Reading an antibody interface on a helix-turn-helix protein, one mutation at a time

The starting design is an antibody Fv, a heavy and a light variable domain, placed against a helix-turn-helix protein from Bacilli. Proteins with this fold commonly bind DNA. Residues are numbered sequentially along each chain shown, so antibody numbers may differ from standard schemes.

Target, helix-turn-helix protein: MLRIKELLEEKNISIYQLSKLTGLYDSTLNNIVNNSEANPTFNKICKIADALEVSLDELRGDKHDPH

Starting design, heavy and light: VH: QVQLQHSGGGLEQPGGSLRISCAASGFTISNYLMSWVRQAPGKGLQWVSTILVSLGTTHYADSVRGRFTVSRDTSKNMVYLQMNSLRVEDTALYYCVKDEDGNHFWGQGTLVTVSS VL: DIQMTQSPATLSVSPGETVTLSCRASQSINKYLAWYRHKAGQAPMILVSGASTRASGAPARFSGSGYGTEFTLTITSLQSEDFAVYYCLQHVPLLYTFGQGTKVEVK

How does this antibody sit on its target? In the model, the heavy chain covers one side of the site. Heavy Leu33, Leu52, Leu55 and Thr57 lie against target Ile13, Tyr16, Gln17, Lys20 and Leu21, while heavy Asn31, Asp99 and Asp101 hydrogen-bond to target Asn12, Tyr16 and Ser14. The light chain covers the neighboring turn: light Tyr32 meets target Tyr25 and Asp26, light Pro93 nestles among Ser19, Gly23, Leu24 and Tyr25, and light His91, Val92 and Tyr96 gather around Lys20. Every structure here, and every verdict on binding, comes from computation and not from an experiment. Each trial is compared with the parent sequence, meaning the best design so far.

Heavy Leu52 rests on target Gln17 and Leu21. What would a flat aromatic ring do there, as in heavy Leu52→Phe? It is expected to help, and the mutation is carried forward. Phe52 keeps both neighbors and adds contact with target Lys20. Nearby, heavy Ser54 gains a side-chain hydrogen bond to the backbone of Lys11, and heavy Leu55 touches Lys11 too, while light Val92 and Pro93 each give up a contact. A likely reason is that the larger ring covers more of the helix surface.

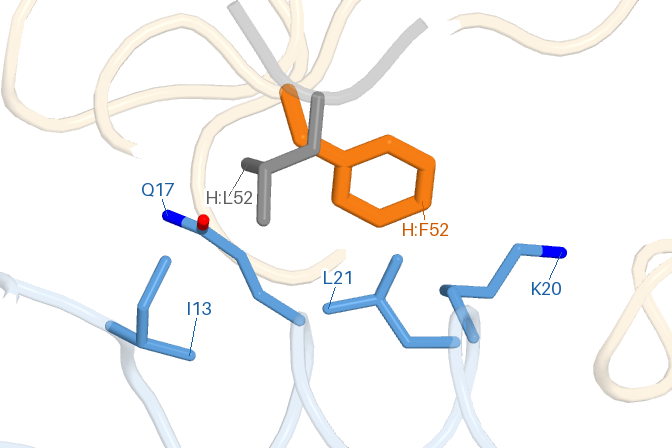
Heavy Leu52→Phe, with the old side chain in gray, the new one in orange, and target Ile13, Gln17, Lys20 and Leu21 in blue. Only one of the repeated predictions is pictured each time, with dashes for its possible hydrogen bonds; the discussion ignores those that don't recur across predictions.

Heavy Gly102 has no side chain and only grazes target Tyr16. Could a greasy side chain make more of that spot, as in heavy Gly102→Leu? The mutation scores below the parent sequence, which stays as it was. Leu102 holds no lasting contact with the target, so even the slight touch on Tyr16 is gone. Perhaps the added bulk is poorly accommodated here.

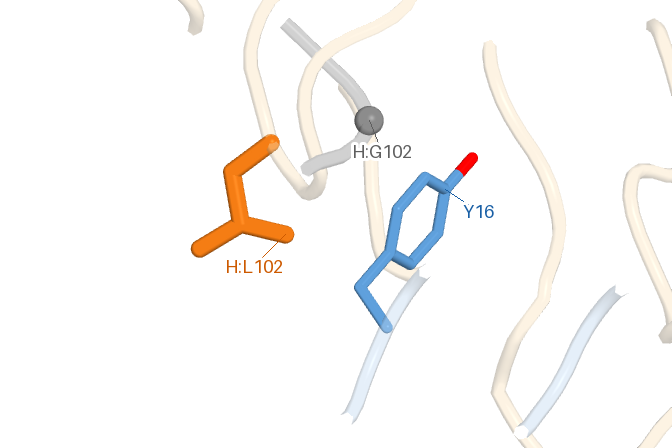
Heavy Gly102→Leu, shown beside target Tyr16.

Does the shape of the side chain matter at the same position? Heavy Gly102→Ile tries a branched one. The predicted effect is again negative, and the parent sequence is kept. Ile102 also fails to hold the target. Elsewhere, heavy Asp101 loses its hydrogen bond to target Ser14 and heavy Leu55 leaves Lys11, although light Lys31 gains a salt bridge with Asp26. As with leucine, added bulk is a plausible cause.

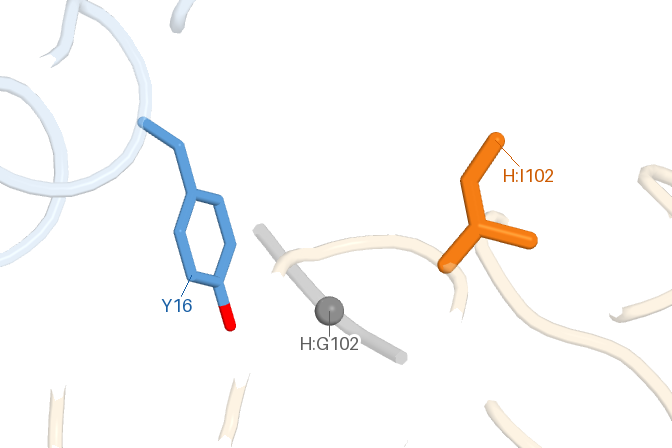
Heavy Gly102→Ile, shown beside target Tyr16.

On the light chain, Tyr96 lies against target Lys20. If one aromatic ring works there, would a bigger one, light Tyr96→Trp, do more? It is predicted to destabilize the complex, so the tyrosine stays. Trp96 makes only a faint contact with Lys20, and light Tyr32 loses its hydrogen bond to Asp26. The larger ring system may simply fit less well.

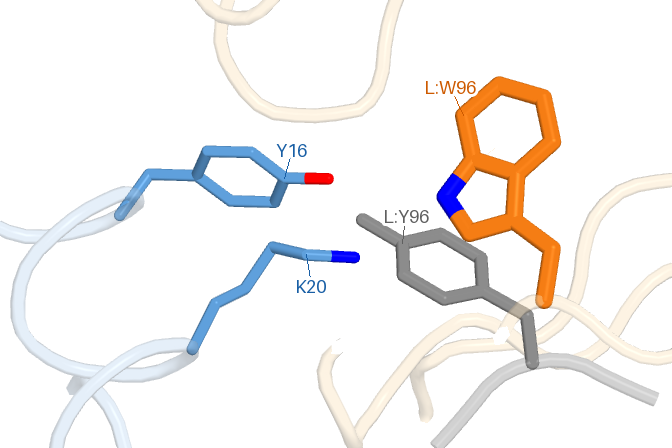
Light Tyr96→Trp, shown with target Tyr16 and Lys20.

Next door, light Leu95 sits at the edge of the interface, just reaching target Lys20. Does it matter if it becomes aromatic and polar, as in light Leu95→Tyr? Hardly: the prediction is about level with the parent sequence, and the mutation is not kept. Tyr95 grazes Lys20 much as leucine did, and the one listed loss is the contact between heavy Leu55 and Lys11. A side chain with so little contact has little to change.

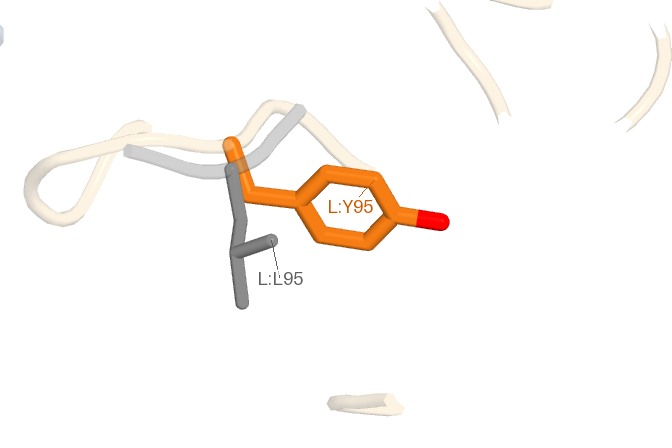
Light Leu95→Tyr, where no target residue is close enough to be drawn.

Light Tyr32 does two jobs, lying against target Tyr25 and hydrogen-bonding to Asp26. What is left if it becomes a small, greasy residue, light Tyr32→Val? The mutation is expected to hurt badly, and it is set aside. The model no longer settles on a trustworthy arrangement, so the new contacts cannot be read. Valine has neither the ring nor a polar group to offer Asp26, and that may explain the fall.

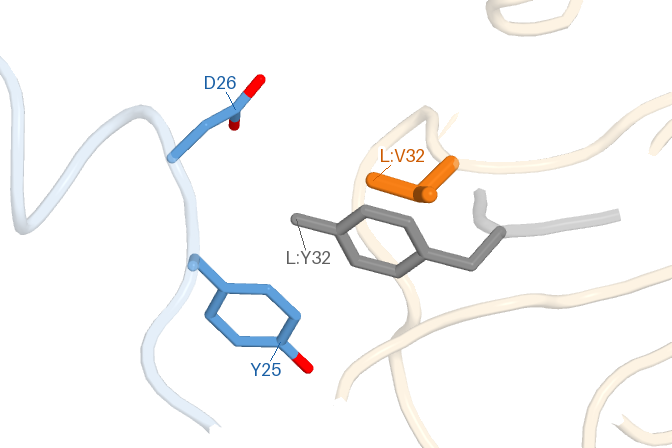
Light Tyr32→Val, shown with target Tyr25 and Asp26.

Light Leu94 rests on target Gly23. Would a long, positively charged side chain find more to hold, as in light Leu94→Arg? The predicted effect is close to neutral, and leucine remains. Arg94 reaches toward Lys20, Leu21 and Gly23 but touches each only lightly. Light His91 gains a side-chain hydrogen bond to Tyr16, while light Pro93 moves off Ser19. These small gains and losses may roughly cancel.

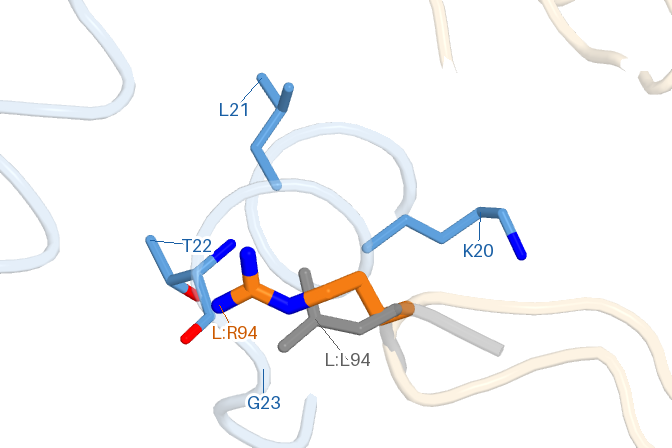
Light Leu94→Arg, shown with target Lys20, Leu21, Thr22 and Gly23.

Heavy Asn31 hydrogen-bonds to target Asn12 through its side chain and to Gln17 through its backbone. How much depends on the side chain? Heavy Asn31→Gly removes it. The result is nearly indistinguishable from the parent sequence, which is left unchanged. Gly31 keeps the backbone bond to Gln17 and loses the one to Asn12. Heavy Ser54 switches its hydrogen bond from the backbone of Lys11 to that of Asn12, which may make up part of the loss.

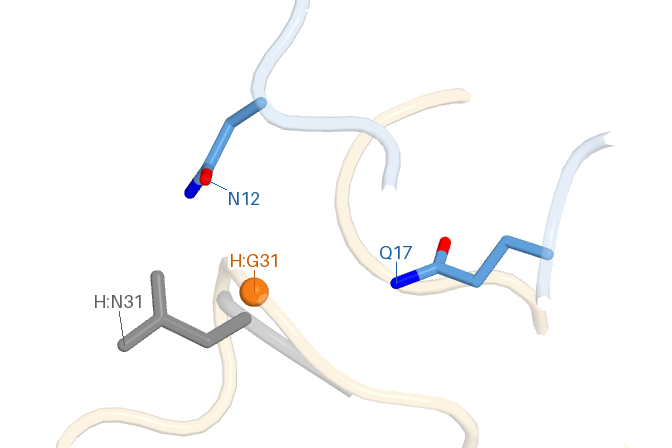
Heavy Asn31→Gly, shown with target Asn12 and Gln17.

In the parent sequence, light Val92 meets target Lys20 only through a backbone hydrogen bond. Is its side chain needed? Light Val92→Gly takes it away. The mutation is predicted to stabilize the complex and joins the parent sequence. Gly92 keeps the bond to Lys20, and next to it light His91 now hydrogen-bonds to Tyr16 through both backbone and side chain. Light Pro93 trades Ser19 for Leu24. Losing a side chain that did little may let the loop settle closer, though this is only an inference.

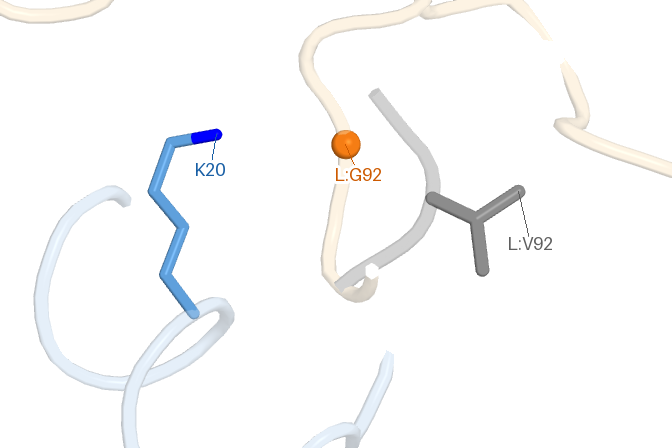
Light Val92→Gly, shown with target Lys20.

Light His91 now bonds to target Tyr16 and Lys20. What if it carries a full positive charge, as in light His91→Lys? The prediction drops far below the parent sequence, and histidine is retained. No reliable arrangement emerges, so the contacts cannot be compared. Lysine placed near target Lys20 puts two positive charges close together, and their repulsion is a reasonable suspect.

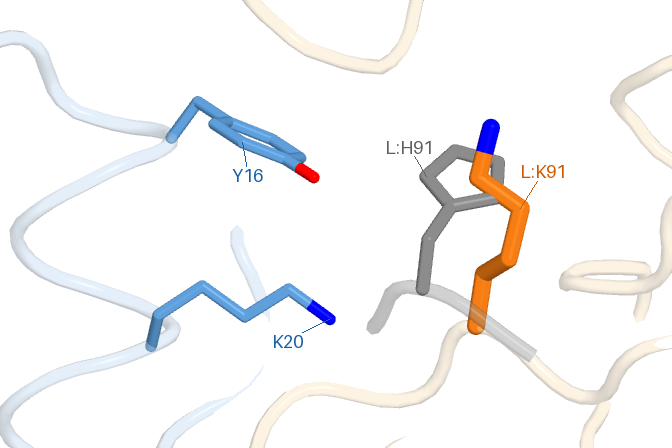
Light His91→Lys, shown with target Tyr16 and Lys20.

Can a second change in the same loop alter that picture? This trial pairs light His91→Lys + Leu95→Pro. The pair is expected to hurt severely, and neither mutation is adopted. The antibody shifts on the target. Lys91 keeps only a backbone bond to Lys20, Pro95 loses the backbone bond that Leu95 made there, and light Pro93 leaves Gly23, Leu24 and Tyr25. The lysine alone already fared this poorly, so the proline's share cannot be told.

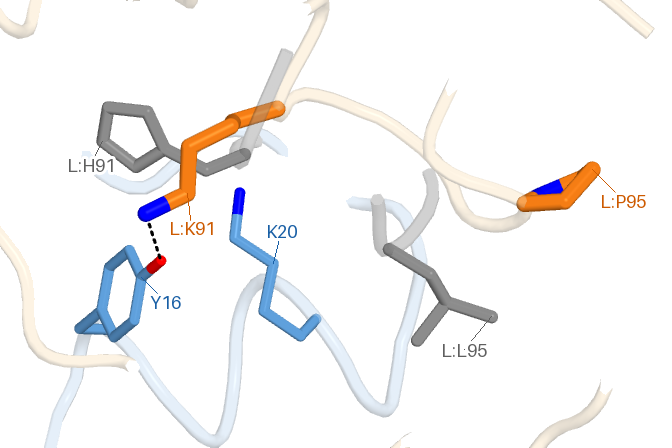
Light His91→Lys + Leu95→Pro, shown with target Tyr16 and Lys20.

What if the lysine is paired with a change on the other chain, heavy Leu55→Ile + light His91→Lys? The predicted effect is strongly negative, and the parent sequence stands. Yet the heavy side looks busier: Ile55 touches target Ile13 and also Leu21, and heavy Ser30 and Ser54 gain contacts with Asn12. On the light side, Lys91 loses both bonds to Tyr16, and Leu95 loses its bond to Lys20. The charge at 91 remains the likelier culprit, since it did as badly alone.

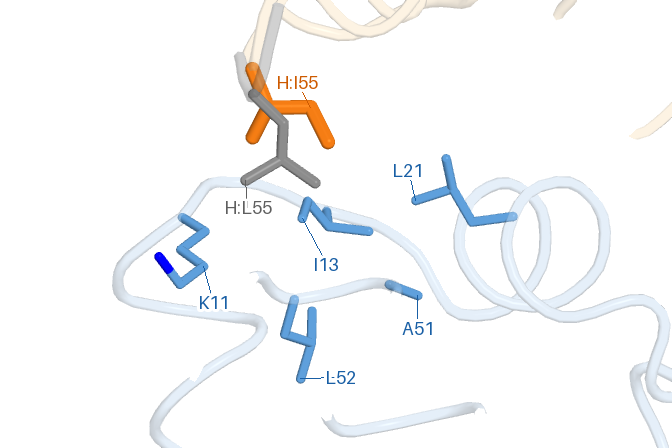
Heavy Leu55→Ile, shown with target Lys11, Ile13, Leu21, Ala51 and Leu52.

Is it the loss of histidine or the arrival of charge that matters at light 91? Light His91→Phe offers an uncharged ring. It scores about even with the parent sequence, and histidine is kept. Phe91 gives up the hydrogen bonds to target Tyr16 but lies against that residue instead, and its backbone still bonds to Lys20. An aromatic ring without a full charge seems to be tolerated.

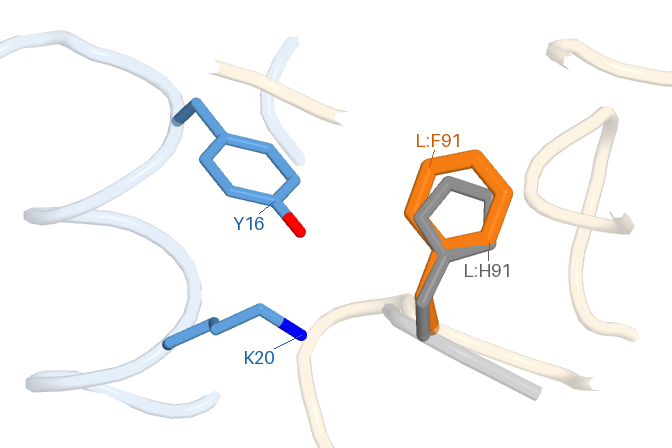
Light His91→Phe, shown with target Tyr16 and Lys20.

Back on the heavy chain, can the ring at 52 grow further while position 102 gains a small polar group? The trial is heavy Phe52→Trp + Gly102→Ser. Together they are predicted to destabilize the complex strongly, and both are dropped. Trp52 keeps target Leu21 but loses Gln17 and Lys20, and Ser102 has no firm contact. Heavy Ser54 loses its bond to Lys11, and light His91 loses both bonds to Tyr16. The two mutations were not tested apart, so the blame cannot be divided.

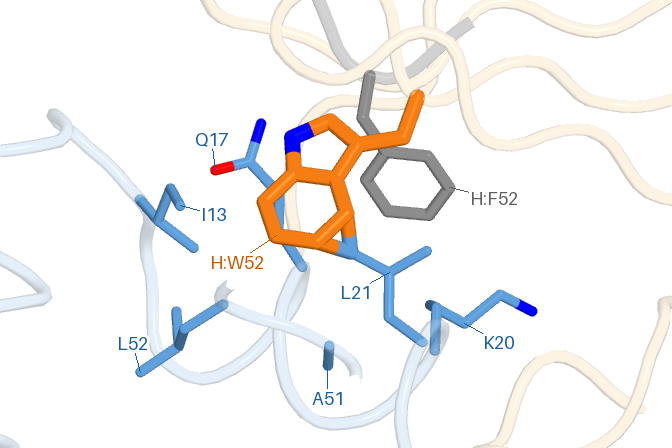
Heavy Phe52→Trp, shown with target Ile13, Gln17, Lys20, Leu21, Ala51 and Leu52.

Heavy Leu55 rests on target Ile13, and heavy Tyr32 only brushes Gln17. What follows from changing both, heavy Tyr32→Ser + Leu55→Ile? The predicted effect is positive, and both mutations enter the parent sequence. Ile55 holds Ile13 and adds Leu21, while Ser32 brushes Gln17 just as the tyrosine did. The extra greasy contact could account for the gain, but no trial separates the pair.

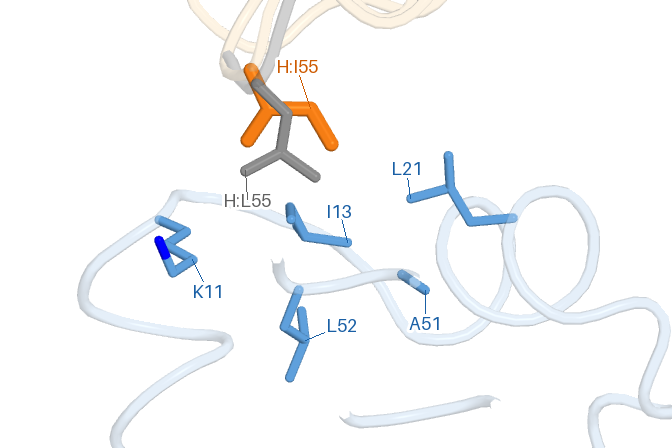
Heavy Leu55→Ile, shown with target Lys11, Ile13, Leu21, Ala51 and Leu52.

Light Tyr96 still lies against target Lys20. Could a small polar residue serve as well, as in light Tyr96→Ser? The mutation is expected to hurt, and tyrosine holds its place. Ser96 forms a hydrogen bond to Lys20 but has no ring to lay against it. The backbone bonds from light His91 to Tyr16 and from light Leu95 to Lys20 also disappear. One new hydrogen bond apparently does not repay the lost surface.

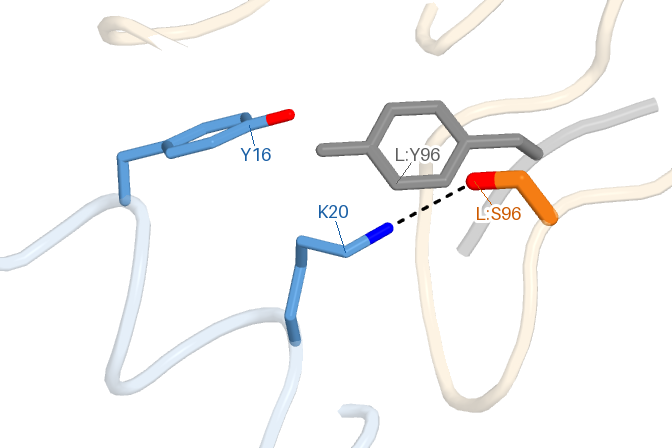
Light Tyr96→Ser, shown with target Tyr16 and Lys20.

Last comes a pair at the turn: can light Tyr32 give up its ring if a ring appears at 93 instead? The trial is light Tyr32→Gln + Pro93→Phe. The prediction barely moves, and the parent sequence is unchanged. Gln32 keeps the hydrogen bond to target Asp26 but no longer lies against Tyr25. Phe93 touches Gly23 and Tyr25 but not Leu24. Keeping a polar partner for Asp26 may be why this pair avoids the fall seen with valine, though the two effects are not separated.

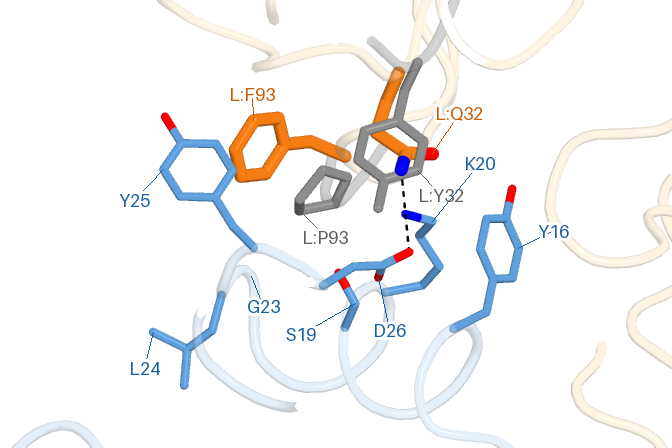
Light Tyr32→Gln + Pro93→Phe, shown with target Tyr16, Ser19, Lys20, Gly23, Leu24, Tyr25 and Asp26.

The best design overall therefore carries heavy Tyr32→Ser + Leu52→Phe + Leu55→Ile and light Val92→Gly. It is predicted to bind far better than the starting design, and the model is confident in its interface.

Final design, heavy and light: VH: QVQLQHSGGGLEQPGGSLRISCAASGFTISNSLMSWVRQAPGKGLQWVSTIFVSIGTTHYADSVRGRFTVSRDTSKNMVYLQMNSLRVEDTALYYCVKDEDGNHFWGQGTLVTVSS VL: DIQMTQSPATLSVSPGETVTLSCRASQSINKYLAWYRHKAGQAPMILVSGASTRASGAPARFSGSGYGTEFTLTITSLQSEDFAVYYCLQHGPLLYTFGQGTKVEVK

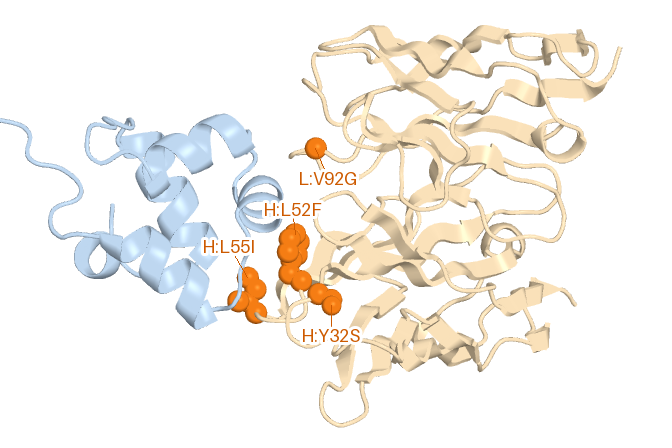
The whole final complex, with the target in pale blue, the binder in pale orange, and the side chains that differ from the start as orange spheres.

What does this target want from a binder? On the heavy side, the predictions favor greasy side chains over target Ile13, Gln17, Lys20 and Leu21. Phenylalanine suits heavy 52 better than leucine; tryptophan there came with a steep drop, but alongside another mutation. Isoleucine at heavy 55 reaches both Ile13 and Leu21, though its benefit was never isolated. Heavy 102 is best left as glycine: leucine and isoleucine each fared worse, and serine was tried only in a losing pair. The side chain of heavy Asn31 appears dispensable.

On the light side, a medium-sized aromatic residue is favored at 96, where tyrosine lies along Lys20 and both tryptophan and serine did worse. At 91, histidine or phenylalanine is acceptable, but lysine, close to target Lys20, is the clearest thing to avoid. Position 92 favors glycine over valine. At 32, a side chain that can hydrogen-bond to Asp26 seems wise: valine fared very badly, while glutamine held level in a pair. Positions 94 and 95 tolerated the single changes tried, arginine and tyrosine, so they offer some freedom and, so far, little predicted gain.